User: The target is a thioredoxin domain-containing protein from the Parcubacteria group.

Target sequence: MKLLKFGAVWCKECLVMKPMWAEIEEEIPELASEYYEADDNPEILKKYSVSDVPAFIFLDKEGTEILRLQGLQSKEELVKIVKENLDK

Starting nanobody, numbered sequentially along the chain: EVQLVESGGGLVQAGGSLRLSCAASGFTISTYDAYWYRQAPGKEREWVAAIDTDGKAGYADSVKGRFTISRDNSKNTVYLQMNSLKPEDTAVYYCNVARVTPTGEYYEYWGQGTQVTVSS

Structure prediction before any mutation:
Amino acid sequence: MKLLKFGAVWCKECLVMKPMWAEIEEEIPELASEYYEADDNPEILKKYSVSDVPAFIFLDKEGTEILRLQGLQSKEELVKIVKENLDK
Amino acid sequence: EVQLVESGGGLVQAGGSLRLSCAASGFTISTYDAYWYRQAPGKEREWVAAIDTDGKAGYADSVKGRFTISRDNSKNTVYLQMNSLKPEDTAVYYCNVARVTPTGEYYEYWGQGTQVTVSS
């Protein structure tokens, strides 16, 4: 499973989510993730149909989308989702 | 006392320029991301520009190439340079700053706004 994180410098919810993901990644070091700044990556936003930030896209080993989340999320819910999908 | 105070608004002819200032007191602005918003009468407030603590800036499409956000941490101040002003830029402009502490606490402050009026 690979996580794609989308954010922007103007995005206040992204400011809240950054330290939350940092804690999760420290607790689950096997989580593979990539971060994309929306204004610097218009082609990647188009590829994944990302229309608003923050956005979090979970891909399986083949790169197929498992699920996506948008907006503020709780750490508890994110940890649950990561653990349920980590081997996919 | 924590305050953000905008200044530099006023009446200007179309094609003219203004520089808005946002001075922080009671806290240090250098650790905050900074933002400018504007609100025209009868419209929703809209984001105009942002600058992070590292100086990376972003702009709304309607102002790209005409407006420049900057910060001067030694003066505890954020600026918005507005060039090539149009009547549709007429609005109250609000300064806004936000940060999340290392312990996850969210802090946000708003100024009271400064009026910008662009006449044709």

All structures and binding outcomes here are computed, not measured.

What would you expect if E108I were applied to the binder?

Reply: Expect weaker binding. Glu108, in the binder's CDR3 loop, forms a salt bridge with target Lys12. Isoleucine has no charge to pair with the lysine, and the mutant has no reliably predicted pose. The starting sequence remains the working design.

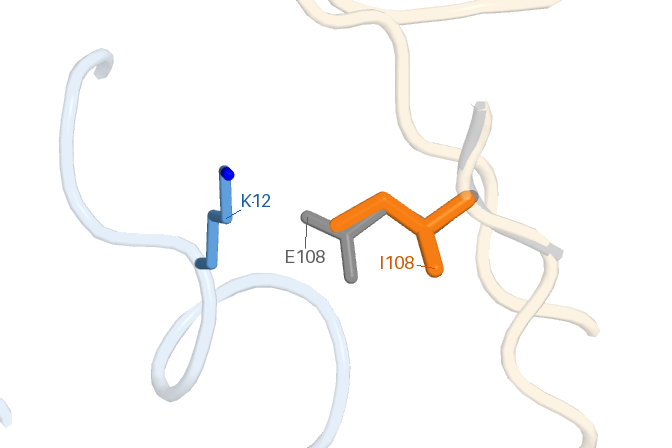
E108I is laid onto the earlier pose, with the old side chain gray, the new one orange and target Lys12 blue. Throughout, dashed lines are the polar contacts of just the one model drawn; some don't hold up in repeat predictions, and the text doesn't count them.

User: If we make Y35W, do we lose affinity?

Reply: No, we are predicted to gain it. In CDR1, Tyr35 rests against target Trp10 and Lys12. Tryptophan keeps both contacts and adds a hydrogen bond to the Trp10 backbone, so its ring may simply fit this spot better. Y35W joins the working design.

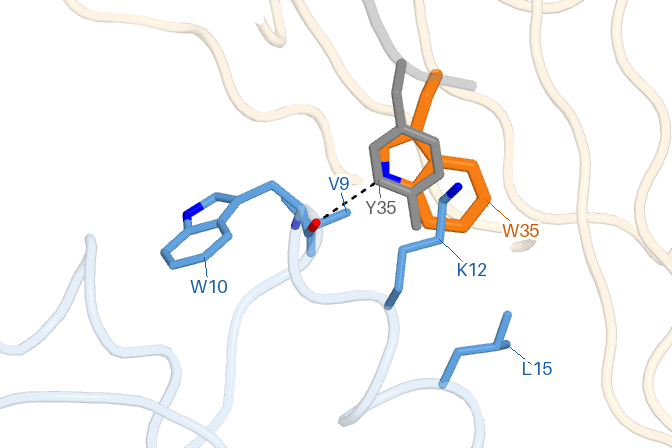
Y35W is shown with target Val9, Trp10, Lys12 and Leu15.

User: What's the binding verdict on A98Y?

Reply: Unfavorable: much weaker predicted binding. Ala98 in CDR3 only grazes target Leu15, and with tyrosine no convincing complex emerges. There may be too little room for a large ring, and alanine stays.

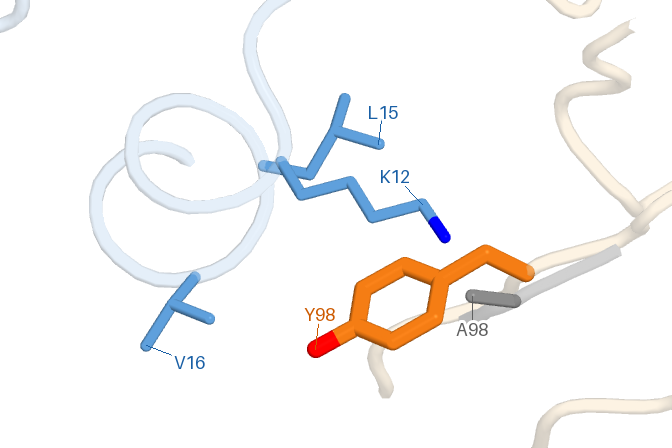
A98Y is shown with target Lys12, Leu15 and Val16.

User: Can you tell me whether N96L damages the interface?

Reply: Yes, predicted binding suffers badly. Asn96 in CDR3 hydrogen-bonds to target Lys12. Leucine is similar in size but cannot accept that bond, which may be why the mutant's placement becomes uncertain. Asparagine stays.

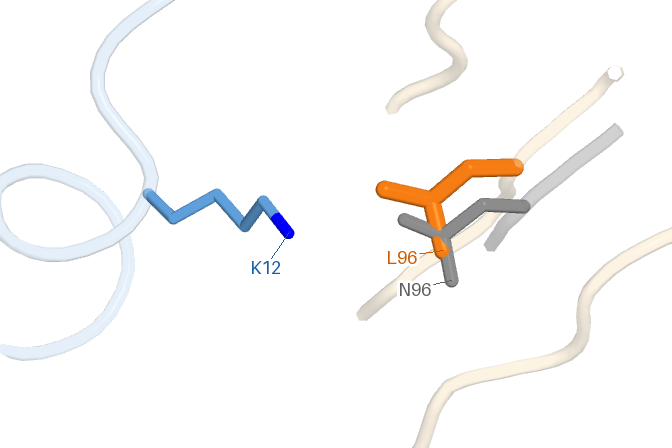
N96L is shown beside target Lys12.

User: Is the mutant with D54E and G58S a poorer binder than the working design?

Reply: No, it is predicted to be a better one. Both mutations lie in CDR2. Gly58 hardly reaches target Val9, whereas serine sits against it and hydrogen-bonds to target Asp39. Binder position 54 makes no consistent contact before or after. The contacts point toward serine, but neither mutation is tested alone, and both are carried forward.

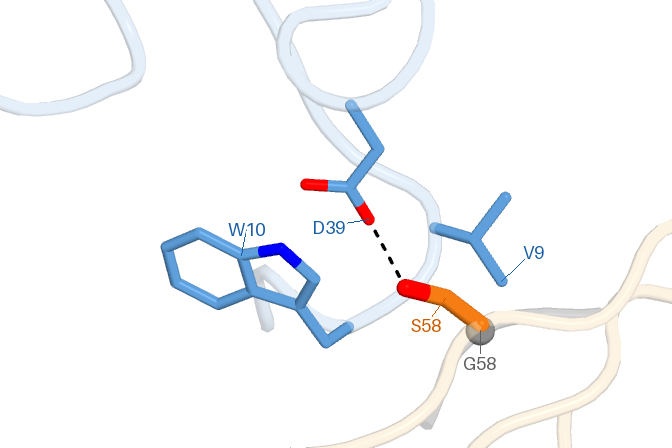
G58S is shown with target Val9, Trp10 and Asp39.

User: Characterise the binding outcome of D33M.

Reply: Severely impaired binding is predicted. Asp33 in CDR1 only brushes target Leu15, yet the methionine mutant cannot be placed with confidence. So faint a contact does not explain the loss. Aspartate stays.

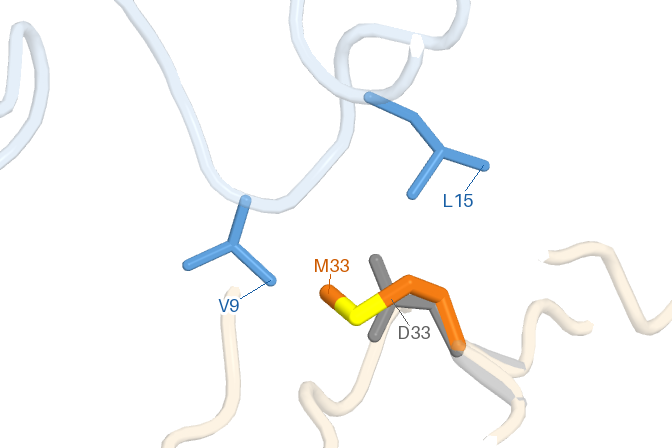
D33M is laid onto the earlier pose beside target Val9 and Leu15.

User: What would you expect from D52G?

Reply: Expect weaker binding. Position 52 in CDR2 skims target Val9 with either residue, but the binder's Ser58 loses its packing against that valine. Glycine may loosen the loop, and the mutation is dropped.

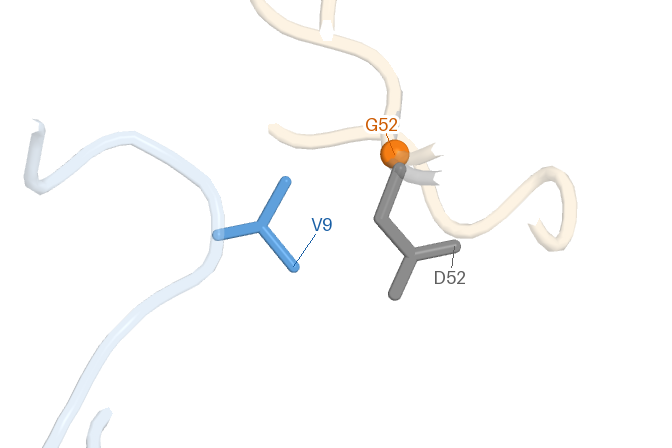
D52G is shown beside target Val9.

User: If we make R99E, do we lose affinity?

Reply: No, predicted affinity is about the same. Arginine and glutamate at this CDR3 position both make only marginal contact with target Leu15, suggesting that charge matters little here. The working design keeps Arg99.

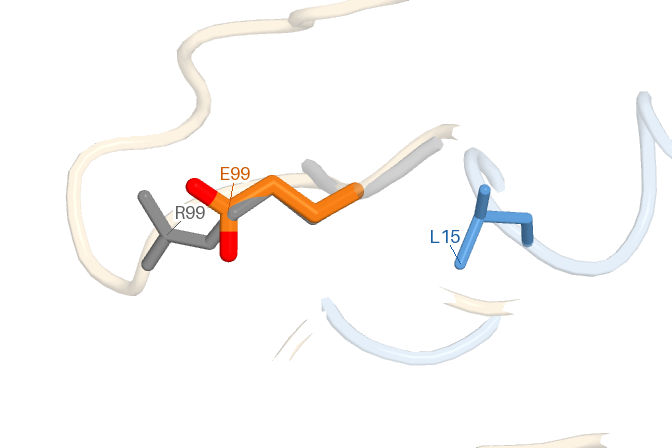
R99E is shown beside target Leu15.

User: What's the verdict on W35Y?

Reply: Unfavorable: much weaker binding is predicted. Tyrosine still lies against target Trp10 and Lys12 but gives up the backbone hydrogen bond. Binder Ala50 also loses target Trp10, and binder Lys56 loses target Val9 and Glu37. Tyrosine seems to seat the neighbouring CDR2 less well, and Trp35 stays.

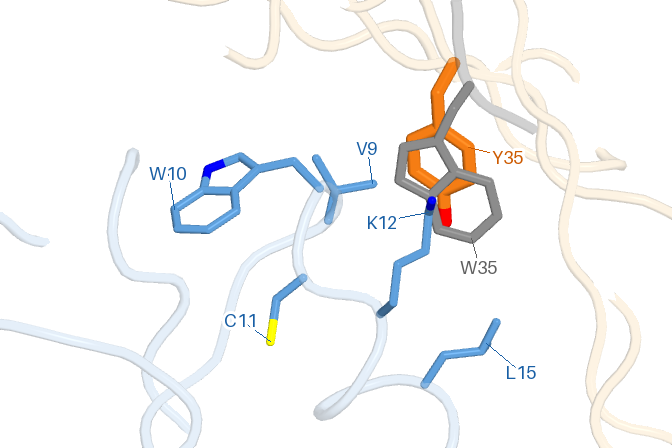
W35Y is shown with target Val9, Trp10, Cys11, Lys12 and Leu15.

User: Do A50W and A98M together damage the interface?

Reply: Yes, predicted binding suffers greatly. Ala50 in CDR2 touches target Val9 and Trp10, while tryptophan keeps only Val9. In CDR3, Met98 settles against target Lys12 and Leu15, where alanine only grazed the leucine.

The surroundings shift too. Binder Trp35 moves its hydrogen bond to the target's Val9 backbone and trades packing against Trp10 for Leu15, while binder Trp47 gains Val9 and binder Lys56 loses it. Added bulk plausibly disturbs the fit around target Trp10, though neither mutation can be blamed alone. Both are dropped.

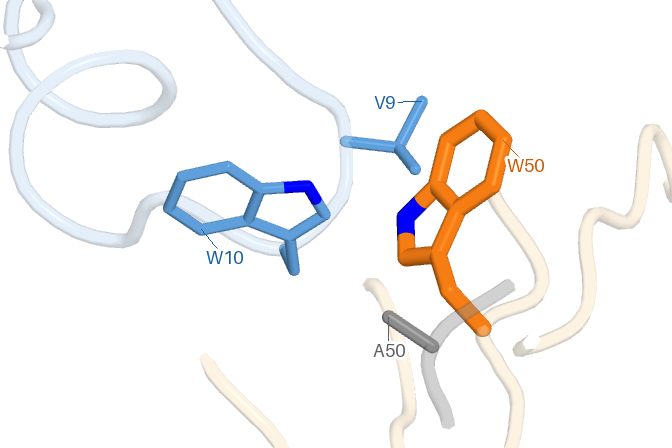
A50W is shown with target Val9 and Trp10.

User: Is the V100S mutant a poorer binder than the working design?

Reply: No, it is predicted to be a far better one. Val100 in CDR3 contacts Leu15, Val16 and Pro19 on a helical stretch of the target. Serine keeps only Val16, but binder Pro102 now meets target Pro19 and Glu23, and binder Trp35 reaches Leu15. The smaller, polar side chain may let the loop settle more comfortably. V100S joins the working design.

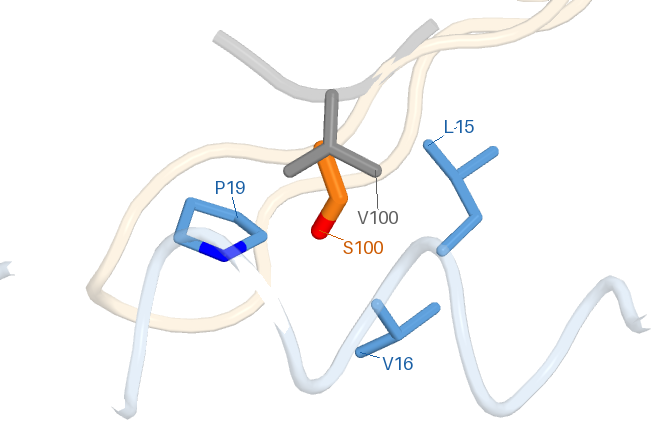
V100S is shown with target Leu15, Val16 and Pro19.

User: Characterise the binding outcome of I51V.

Reply: Predicted binding is essentially unchanged. Either residue at this CDR2 position scarcely reaches target Val9, so trimming one carbon alters little at the interface. Ile51 stays.

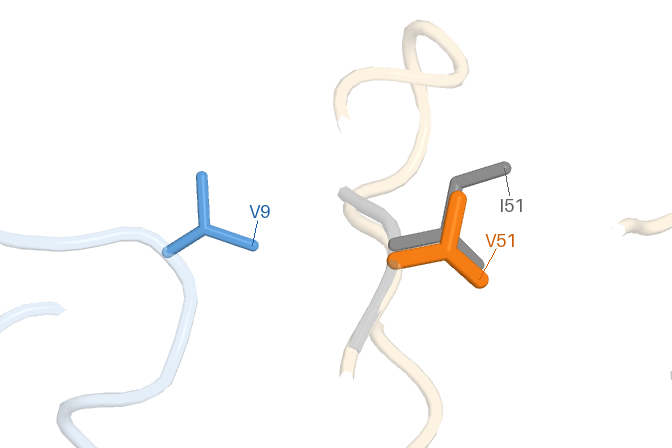
I51V is shown beside target Val9.

User: What would you expect if P102G were applied?

Reply: Expect roughly unchanged binding. Pro102 in CDR3 rests on target Pro19 and Glu23, whereas glycine makes only glancing contact with those two, Met20 and Lys75. The proline's packing therefore seems dispensable, and is unlikely to explain the gain from V100S. The working design keeps Pro102.

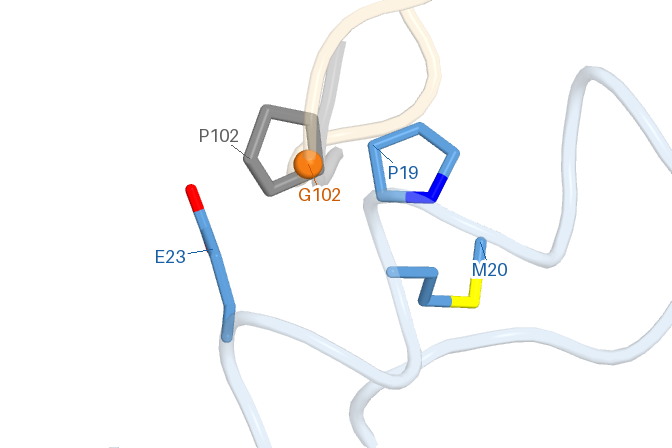
P102G is shown with target Pro19, Met20 and Glu23.

User: If we make W35F and A57T, do we lose affinity?

Reply: No, predicted affinity holds. Phenylalanine loses the hydrogen bond to the target's Trp10 backbone but lies against that residue, as well as Lys12 and Leu15. Binder Ala50 loses its Trp10 contact, and position 57 in CDR2 has no lasting contact either way.

Unless threonine compensates, the hydrogen bond is not essential. Tyrosine's poorer showing might then reflect its hydroxyl, though it was compared in earlier designs. Neither mutation is kept.

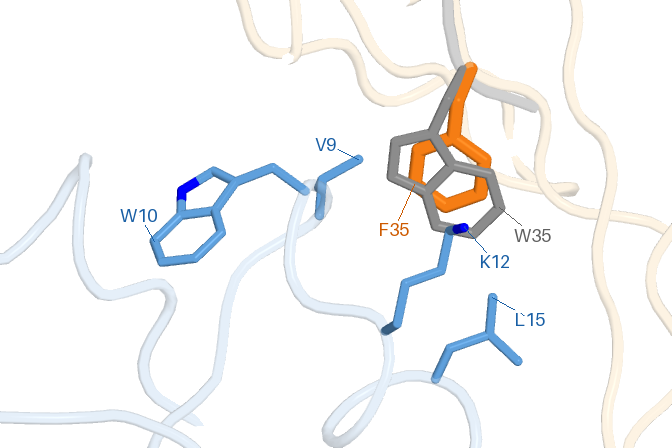
W35F is shown with target Val9, Trp10, Lys12 and Leu15.

User: What's the binding verdict on S58L?

Reply: Unfavorable: far weaker predicted binding. Binder Ser58 touches target Val9 and hydrogen-bonds to Asp39, while the leucine mutant has no dependable pose. Leucine removes the hydroxyl and probably crowds a charged group with nonpolar bulk. Serine stays.

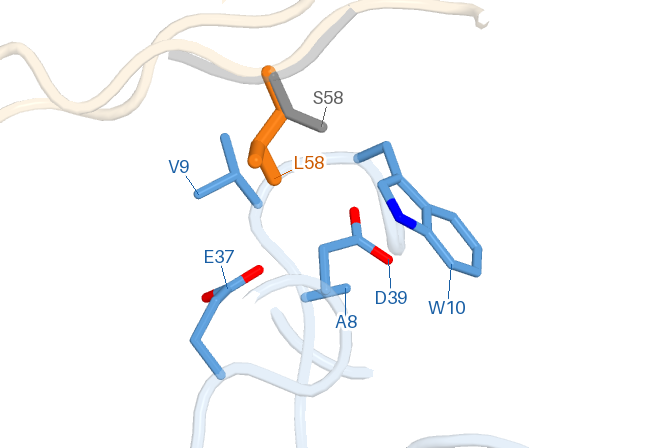
S58L is laid onto the earlier pose among target Ala8, Val9, Trp10, Glu37 and Asp39.

User: Can you tell me whether D33L damages the interface?

Reply: Yes, binding is expected to suffer heavily. In the working design, Asp33 now sits against target Leu15, but leucine yields no trustworthy complex despite that hydrophobic neighbour. As methionine also fares badly, aspartate's small size or polarity may matter in a way the contacts do not reveal. Asp33 stays.

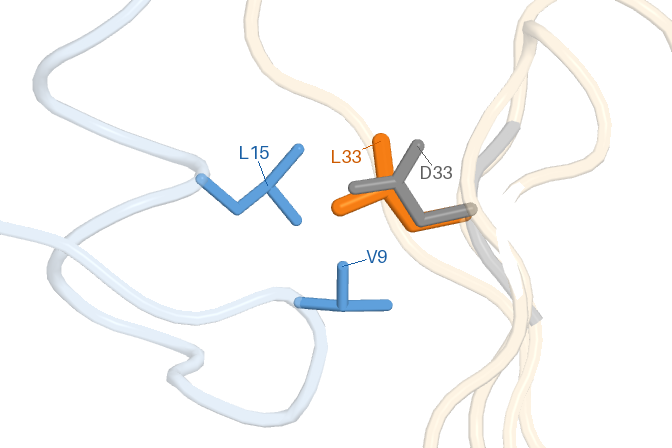
D33L is laid onto the earlier pose beside target Val9 and Leu15.

User: Is the E108Q mutant a poorer binder than the working design?

Reply: Yes, it is predicted to be a much poorer one. The salt bridge from binder Glu108 to target Lys12 dwindles to a faint touch. Glutamine has nearly the same shape but no charge, so this result and E108I both suggest that the charge is what counts. Glutamate stays.

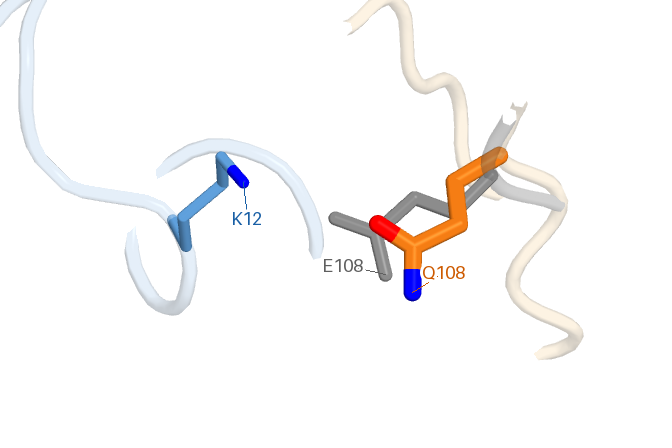
E108Q is shown beside target Lys12.

User: Which design comes out best overall?

Reply: It is the one carrying Y35W, D54E, G58S and V100S, which has a confidently modelled interface and is predicted to bind far better than the start.

Final sequence: EVQLVESGGGLVQAGGSLRLSCAASGFTISTYDAWWYRQAPGKEREWVAAIDTEGKASYADSVKGRFTISRDNSKNTVYLQMNSLKPEDTAVYYCNVARSTPTGEYYEYWGQGTQVTVSS

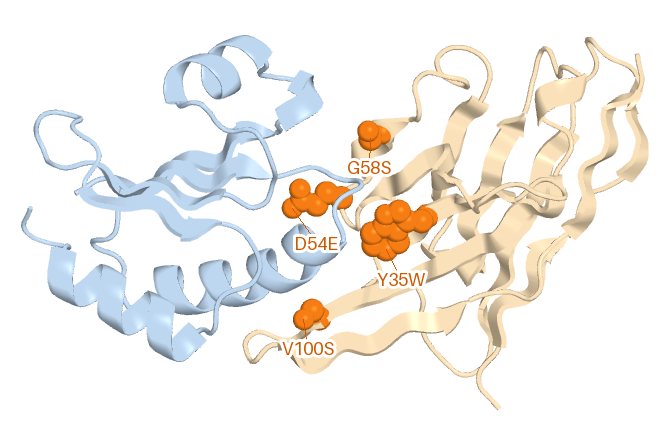
The final complex is shown with the target pale blue, the binder pale orange and the side chains that differ from the start as orange spheres.

User: What does this target want from a binder?

Reply: The predictions favor polar partners for target Lys12: a negative charge at binder position 108 and a hydrogen-bond acceptor at 96. Beside target Trp10, Lys12 and Leu15, they favor tryptophan over tyrosine at binder position 35, with phenylalanine a possible alternative.

In CDR2, they favor a small hydrogen-bond donor at 58, facing target Val9 and Asp39. The best design also sets its Trp47 and Ala50 against target Trp10, pairs its Lys56 with target Asp40 and rests its Tyr106 on target Val16, although none of these is tested alone. Near that valine, serine is strongly preferred to valine at binder position 100.

Binder positions 51, 99 and 102 tolerate the mutations tried. The changes to avoid are removing the charge at 108, placing hydrophobic side chains at 33, 58 or 96, putting glycine at 52, and adding bulk through tyrosine at 98 or large residues at 50 and 98 together.